# Fitting a minibinder to a flavodoxin-like domain

The binder covers a largely hydrophobic helix and neighboring loops bearing arginines and tyrosines on its target, a flavodoxin-like domain-containing protein from Geodermatophilaceae. All structures and binding outcomes here are computed predictions, untested by any assay.

Target sequence: MSRPRVLVTYASRHGSTRELAEALARELVESPTGRRADLFAAALPAESHPDPAAWDAVVLGSAVYAGRWLPPARDLATRCAGTLRRRPVWLFSSGPIGDPPYPPDEPEDAASLTALLAPRGHRVLPGRLDRSLLGFAERAVVTAMRAPVGDFRDWDGLREWAGEIATALAETPVTAPPGPSSGS

Starting 70-residue binder: SKKERIKELARQMFDIVVDYIENAEDLDEEELAEKLIKFIKKNGIDDEDREKVYDNLMALVLEFREEMEQ

In silico complex, binder last:
């Protein structure tokens, strides 16, 4: 009856973060708890302006450059902050590369996004640096700076996190504001 | 501060990239990389600072690329 509907929305520049978001949506549905709850999830780009009000819970994430989320994800967070604060929200930031992935810490944007959205959690996810997707100047920078090329994403960790999200949703039903007299 | 120095170094390297693109007769990736490597050596950018400078520089380069593609 109450099929939970989870939006996974994201901003991505080279596709790595999009693939993480798409995999997260699949893992939510296919988790043991997700199957029992008949959970529905979809990955939609933040640029498509998904409406958080149409969903029971939201996972919002972005690729990170110089400590910052990409504009589509930041803009969605700002524009929809009121709606997002009244729902279960999880955040993810994707970008660390290398072995071990660097940087390990939450991006500079994390504090303001946390204050704005009151999320249930924030996960930093390793990313991918694929030289074939880069332009001329980017390739020269990668060479000069000896940036680690490769795919550092942790798919097992992503599946585990999806299970944690699905379990949290099953344990904490969405709660409406107090009755109509509160007007909130 | 160290954060300000990292950002300043990234900006200077970005200026090298832009200057190269605006003035080179033929764009040569290896030639640009060598100019950037020379800057890294001249300024004594060690491995730890290199990672931080890389992050800031790449953000500038990617933003520049998007502006040109629009």
């Amino acid at each position: 009856m109450s099929r939970p509907r989870v939006l996974v929305t994201y901003a991505s520049r080279h596709g790595s973060t999009r693939e993480l978001a798409e995999a997260l949506a699949r893992e939510l549905v296919e988790s043991p708890t997700g199957r029992r709850a008949d959970l529905f999830a979809a990955a939609l780009p933040a640029e498509s302006h998904p409406d958080p009000a149409a969903w029971d819970a939201v996972v919002l994430g972005s690729a990170v450059y110089a400590g910052r989320w990409l504009p589509p994800a930041r803009d969605l967070a700002t524009r929809c902050a009121g709606t997002l604060r009244r729902r279960p929200v999880w955040l993810f930031s994707s970008g660390p590369i290398g072995d071990p992935p660097y940087p390990p810490d939450e991006p500079e944007d994390a504090a303001s996004l946390t204050a704005l959205l009151a999320p249930r959690g924030h996960r930093v996810l390793p990313g991918r640096l694929d030289r074939s997707l880069l332009g001329f100047a980017e390739r020269a920078v990668v060479t000069a700076m000896r940036a680690p090329v490769g795919d550092f994403r942790d798919w097992d960790g992503l599946r585990e996190w999806a299970g944690e999200i699905a379990t949290a949703l099953a344990e904490t039903p969405v709660t409406a504001p107090p009755g109509p007299s509160s007007g909130s | 501060s160290k954060k300000e120095r990292i950002k300043e170094l990234a900006r200077q390297m970005f200026d090298i990239v832009v200057d190269y693109i605006e003035n080179a007769e033929d764009l040569d990736e290896e030639e640009l990389a060598e100019k950037l490597i020379k800057f890294i050596k001249k300024n004594g950018i060690d491995d730890e600072d290199r990672e931080k400078v890389y992050d800031n520089l790449m953000a500038l380069v990617l933003e520049f690329r998007e502006e040109m593609e629009q």

Each design is compared with the working design, the best so far, and its swaps carry forward only where stated.

## Design 1

What does p.Glu8Ser + p.Ala59Glu do to the starting binder?

The predicted effect is negative. Binder Glu59 keeps alanine's contact with target Tyr65 and adds a salt bridge to target Arg68, while position 8 stays off the interface. These contacts do not explain the setback.

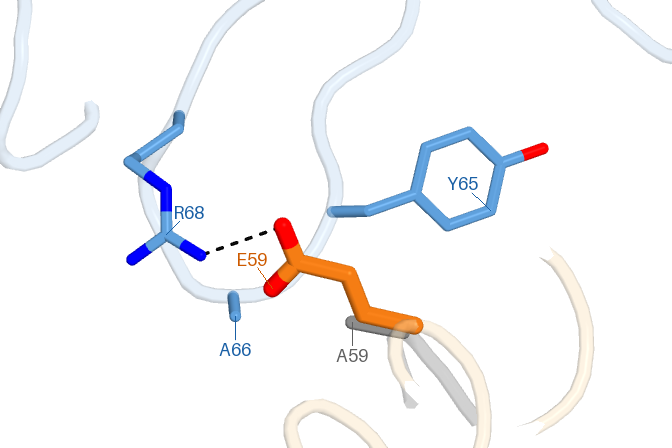
The p.Ala59Glu swap, old side chain gray and new orange, with target Tyr65, Ala66 and Arg68 in blue. Only one of the repeated predictions is pictured each time, with dashes for its possible hydrogen bonds; the text follows the consensus of the predictions, so the two can differ.

## Design 2

How does p.Ala33His + p.Glu66Tyr fare?

It is expected to hurt. Binder residue 33 shifts from target Ala140 and Thr143 to Thr143 and Ala144, and residue 66 loses its salt bridge to target Arg13. Either histidine's bulk or the lost charge could be responsible.

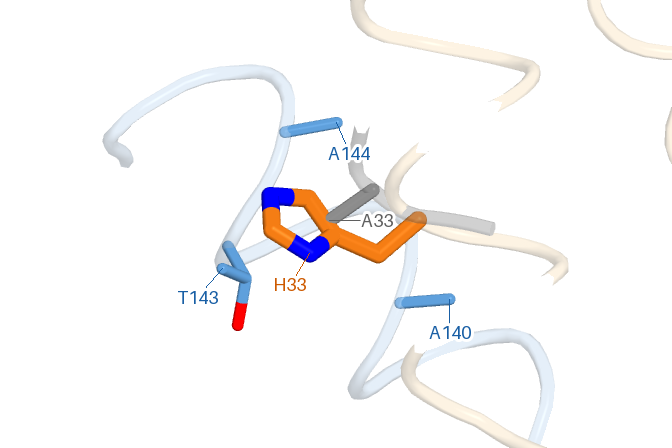
The p.Ala33His swap beside target Ala140, Thr143 and Ala144.

## Design 3

What follows from p.Leu32Met + p.Glu66Ser?

The predicted effect is roughly neutral. Binder Met32 adds target Ala137 to leucine's contacts with Phe136 and Ala140. Binder Ser66 only grazes target Arg13, so the lost salt bridge may be dispensable or offset.

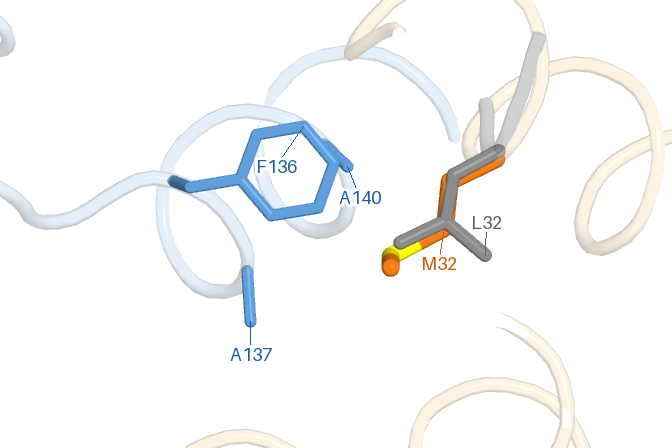
The p.Leu32Met swap with target Phe136, Ala137 and Ala140.

## Design 4

How does p.Leu27Gln + p.Lys52Asp compare?

It is expected to help, and becomes the working design. Binder Gln27 lies against target Phe136 as leucine did. Binder Asp52 packs against and hydrogen-bonds to target Tyr102, which lysine scarcely reached. A short acceptor plausibly suits that tyrosine, though neither swap is tested alone.

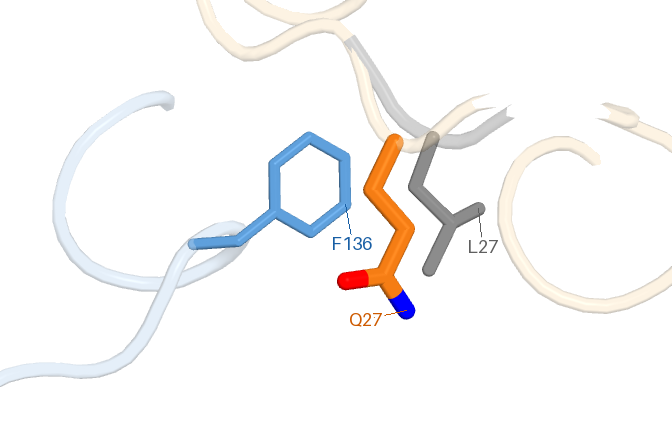
The p.Leu27Gln swap beside target Phe136.

## Design 5

What comes of p.Ala33Leu + p.Arg50Lys + p.Val61Ala + p.Leu62Met?

The predicted effect is strongly negative. Binder Leu33 adds target Ala144, and Lys50 keeps arginine's contacts. Binder positions 61 and 62 both leave target Glu138, and Met62 trades target His14 for Leu70. Binder Asp52 also loses target Tyr102, so several losses may contribute.

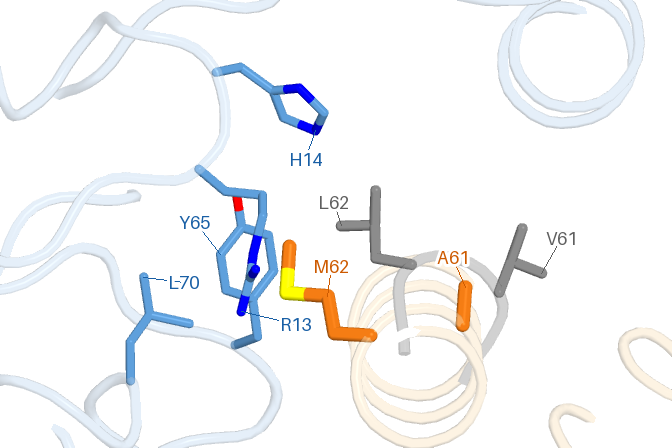
The p.Leu62Met and p.Val61Ala swaps, old binder overlaid on the new pose, with target Arg13, His14, Tyr65 and Leu70.

## Design 6

What is the effect of p.Asp55Gly + p.Leu62Lys?

The pair is expected to hurt badly. Binder Gly55 cannot make aspartate's hydrogen bond to the backbone of target Ala66. Binder Lys62 retains target Glu138 but loses Arg13, His14 and Tyr65, perhaps because lysine and arginine repel.

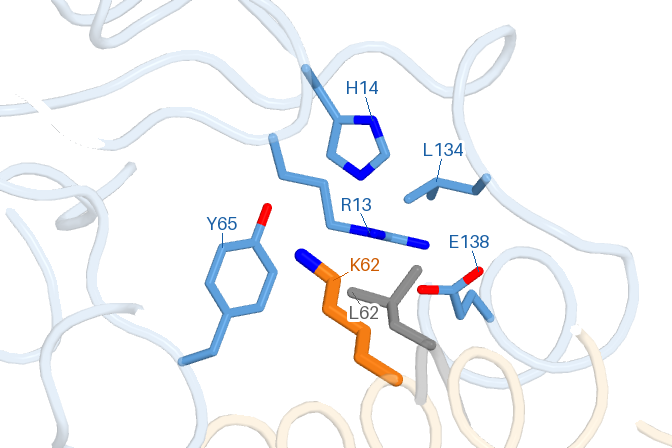
The p.Leu62Lys swap with target Arg13, His14, Tyr65 and Glu138.

## Design 7

Where does p.Tyr54Phe + p.Val61Arg lead?

The prediction is sharply negative. Binder Phe54 keeps tyrosine's hydrophobic contacts and adds target Leu129. Binder Arg61 loses valine's contact with target Glu138, and binder Arg65 loses its salt bridge there. A long, charged residue at 61 may unsettle its neighbors, though the missing hydroxyl could also matter.

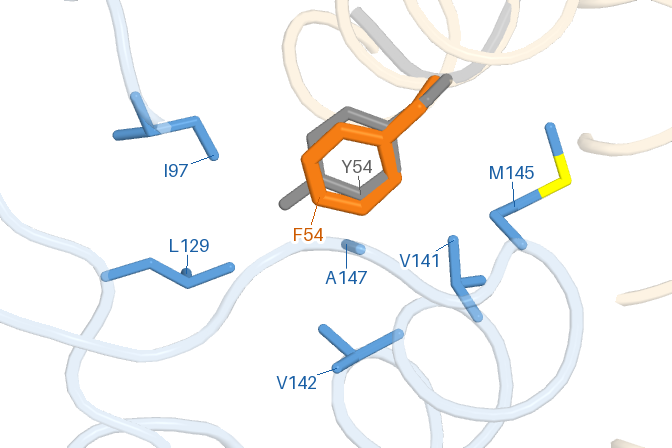
The p.Tyr54Phe swap with target Leu129, Val141, Val142, Met145 and Ala147.

## Design 8

What happens with p.Leu57Met + p.Ala59Val?

These swaps are expected to hurt greatly. Binder Met57 still meets target Val141, Val59 touches target Ala66 as well as Tyr65, and binder Leu62 loses target His14. Such modest shifts leave the size of the drop unexplained.

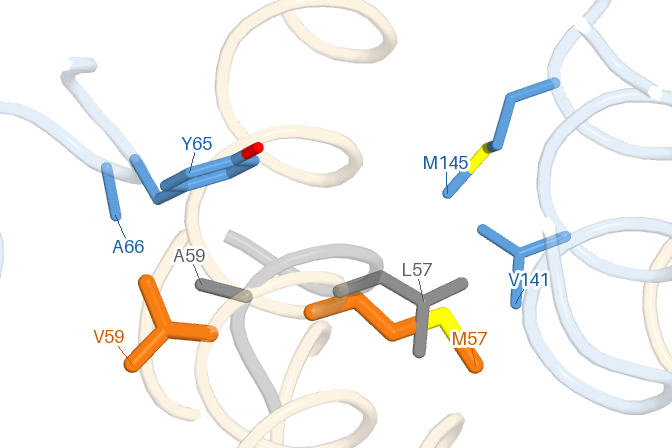
The p.Leu57Met and p.Ala59Val swaps with target Tyr65, Ala66, Val141 and Met145.

## Design 9

How does p.Glu29Gln + p.Asp52Phe + p.Val53Ala + p.Tyr54Lys perform?

A large negative effect is predicted. Uncharged binder Gln29 forfeits the salt bridges to target Arg131 and Arg139, and Phe52 loses the hydrogen bond to target Tyr102. Binder Ala53 hardly reaches target Met145, while Lys54 leaves target Val141 and Val142. Both polar and hydrophobic losses probably count.

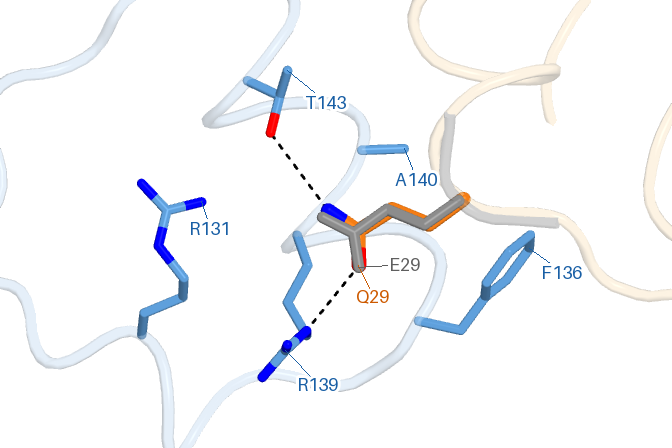
The p.Glu29Gln swap with target Arg131, Phe136, Arg139 and Ala140.

## Design 10

What would you expect from p.Asp55His + p.Glu63Tyr?

The predicted effect is heavily negative. Binder His55 touches target Pro103 instead of bonding to the Ala66 backbone. Binder position 63 has no stable contact before or after, making that lost bond the likelier cause.

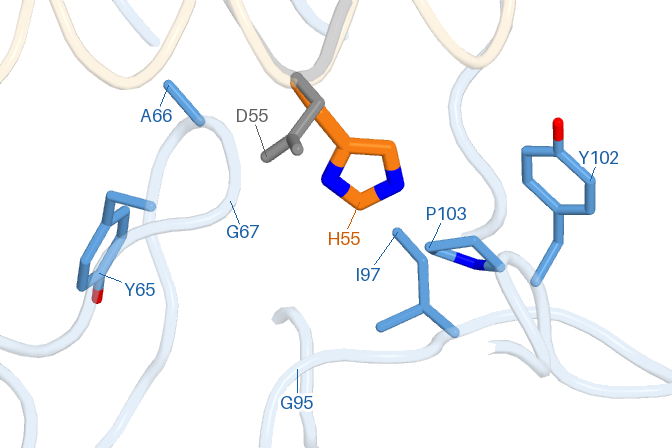
The p.Asp55His swap with target Ala66, Tyr102 and Pro103.

## Design 11

How does p.Arg65Glu + p.Glu66Asp turn out?

The predicted effect is positive, and both swaps join the working design. Binder Asp66 preserves the salt bridge to target Arg13, while Glu65 replaces a salt bridge to target Glu138 with a like-charge pairing. The contacts do not explain the gain, though extra negative charge near Arg13 might contribute.

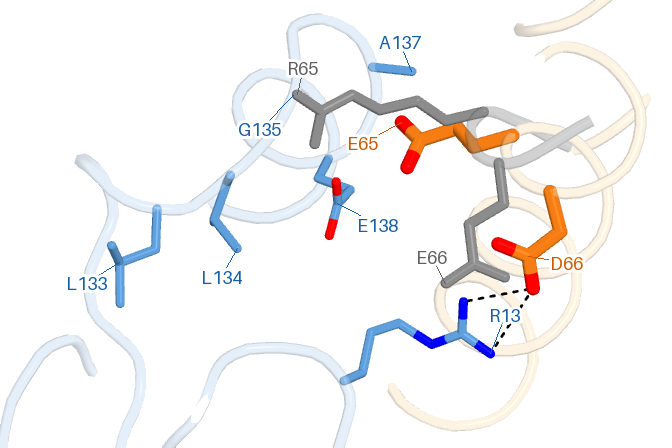
The p.Arg65Glu and p.Glu66Asp swaps with target Arg13 and Glu138.

## Design 12

What does p.Ala59Leu + p.Glu69Ala do?

It is expected neither to help nor to hurt. Binder Leu59 keeps target Tyr65 and adds Ala66, while position 69 stays off the interface. Bulk alone at 59 therefore seems a poor explanation for the earlier setbacks.

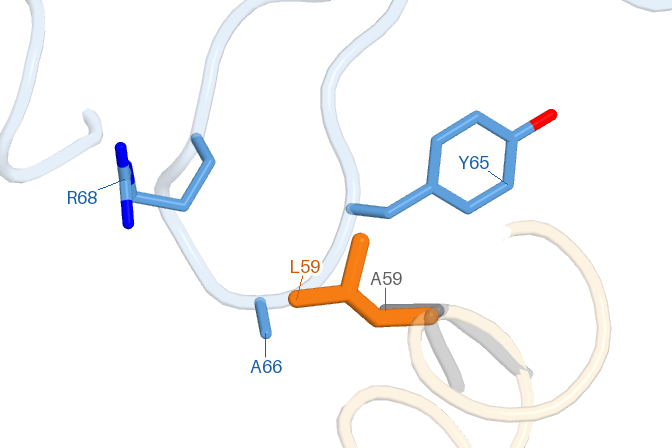
The p.Ala59Leu swap with target Tyr65, Ala66 and Arg68.

## Design 13

What results from p.Tyr20Phe + p.Gln27Val + p.Arg50Tyr + p.Asp55Ser?

Little change is predicted. Binder positions 20 and 27 still touch target Phe136, and Ser55 preserves the bond to target Ala66. Binder Tyr50 removes a like charge near target Arg146 and bonds to the Met145 backbone. Losing binder Asp47's salt bridge and Ile40's packing may cancel any benefit.

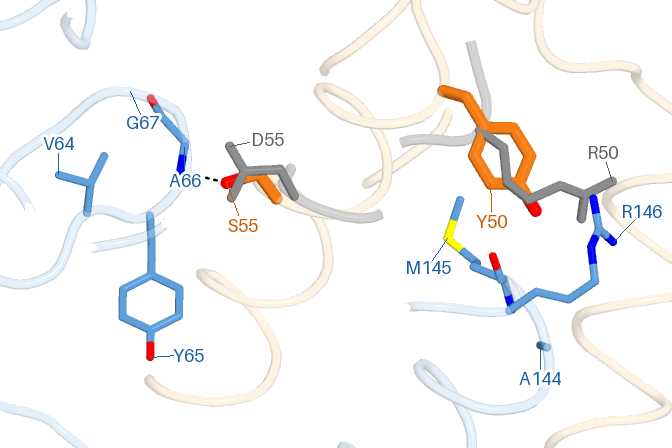
The p.Arg50Tyr and p.Asp55Ser swaps with target Ala66, Met145 and Arg146.

## Design 14

How does p.Leu36Phe + p.Arg50Gln + p.Asn56Glu + p.Leu62Phe fare?

It is expected to hurt severely. Binder Phe36 adds target Ala140, Gln50 removes the like charge near target Arg146, and position 56 still only skims target Ala66. Binder Phe62 gains a backbone hydrogen bond to target Arg13. However, binder Met13 and Ile40 lose target Met145 and Ala144, respectively, hinting that the larger rings disturb the fit.

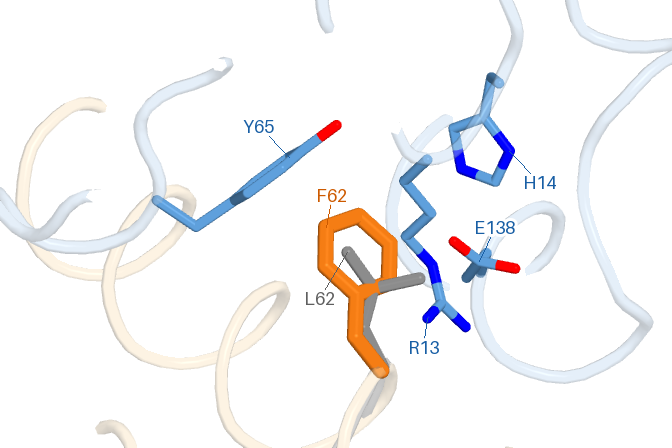
The p.Leu62Phe swap with target Arg13, His14, Tyr65 and Glu138.

## Design 15

What comes of p.Lys38Ser + p.Asp47Glu + p.Glu51Met + p.Phe64Trp?

The predicted effect is positive, and all are kept. Binder Glu47 maintains the salt bridge to target Arg146. Binder Met51 still touches target Tyr102, adds a backbone hydrogen bond to it and reaches target Pro148. Methionine plausibly suits these rings, but no swap is isolated, including those at binder positions 38 and 64, which remain off the interface.

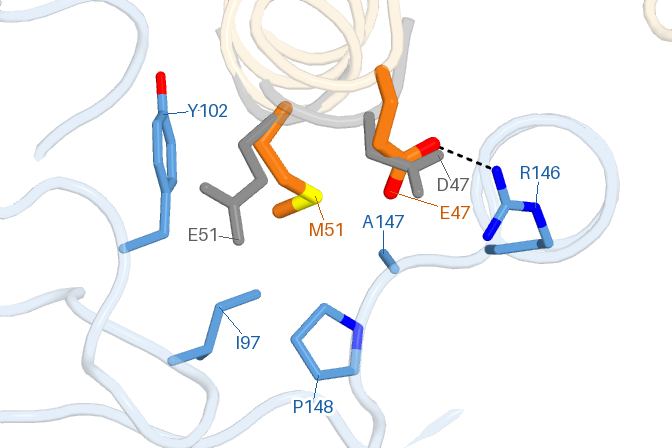
The p.Glu51Met and p.Asp47Glu swaps with target Tyr102, Arg146 and Pro148.

## What this target wants

Design 15 is the overall best, predicted to be far better than the start. It combines the swaps of designs 4, 11 and 15.

Final sequence: SKKERIKELARQMFDIVVDYIENAEDQDEEELAEKLISFIKKNGIDEEDRMDVYDNLMALVLEWEDEMEQ

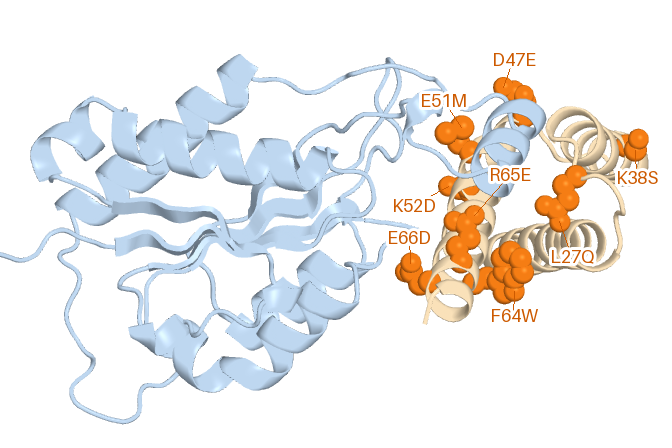
The final complex, target pale blue and binder pale orange, with side chains that differ from the start as orange spheres.

The predictions favor hydrophobic cover for the target helix from Phe136 to Met145, supplied by binder residues including Tyr20, Leu32, Leu36, Val53, Tyr54 and Leu57. Around it, they favor binder acids facing target arginines: Glu29 with Arg131 and Arg139, Glu47 with Arg146, and Glu65 and Asp66 with Arg13.

Along the target's loops, they favor binder Met51 and Asp52 beside target Tyr102, a small hydrogen-bonding residue at 55 for target Ala66, and leucine at 62 against target Arg13 and Tyr65.

Because swaps always come in groups, the cautions are tentative: the predictions disfavor enlarging binder Ala33, replacing Tyr54, Val61 or Leu62, and losing the hydrogen bond from position 55.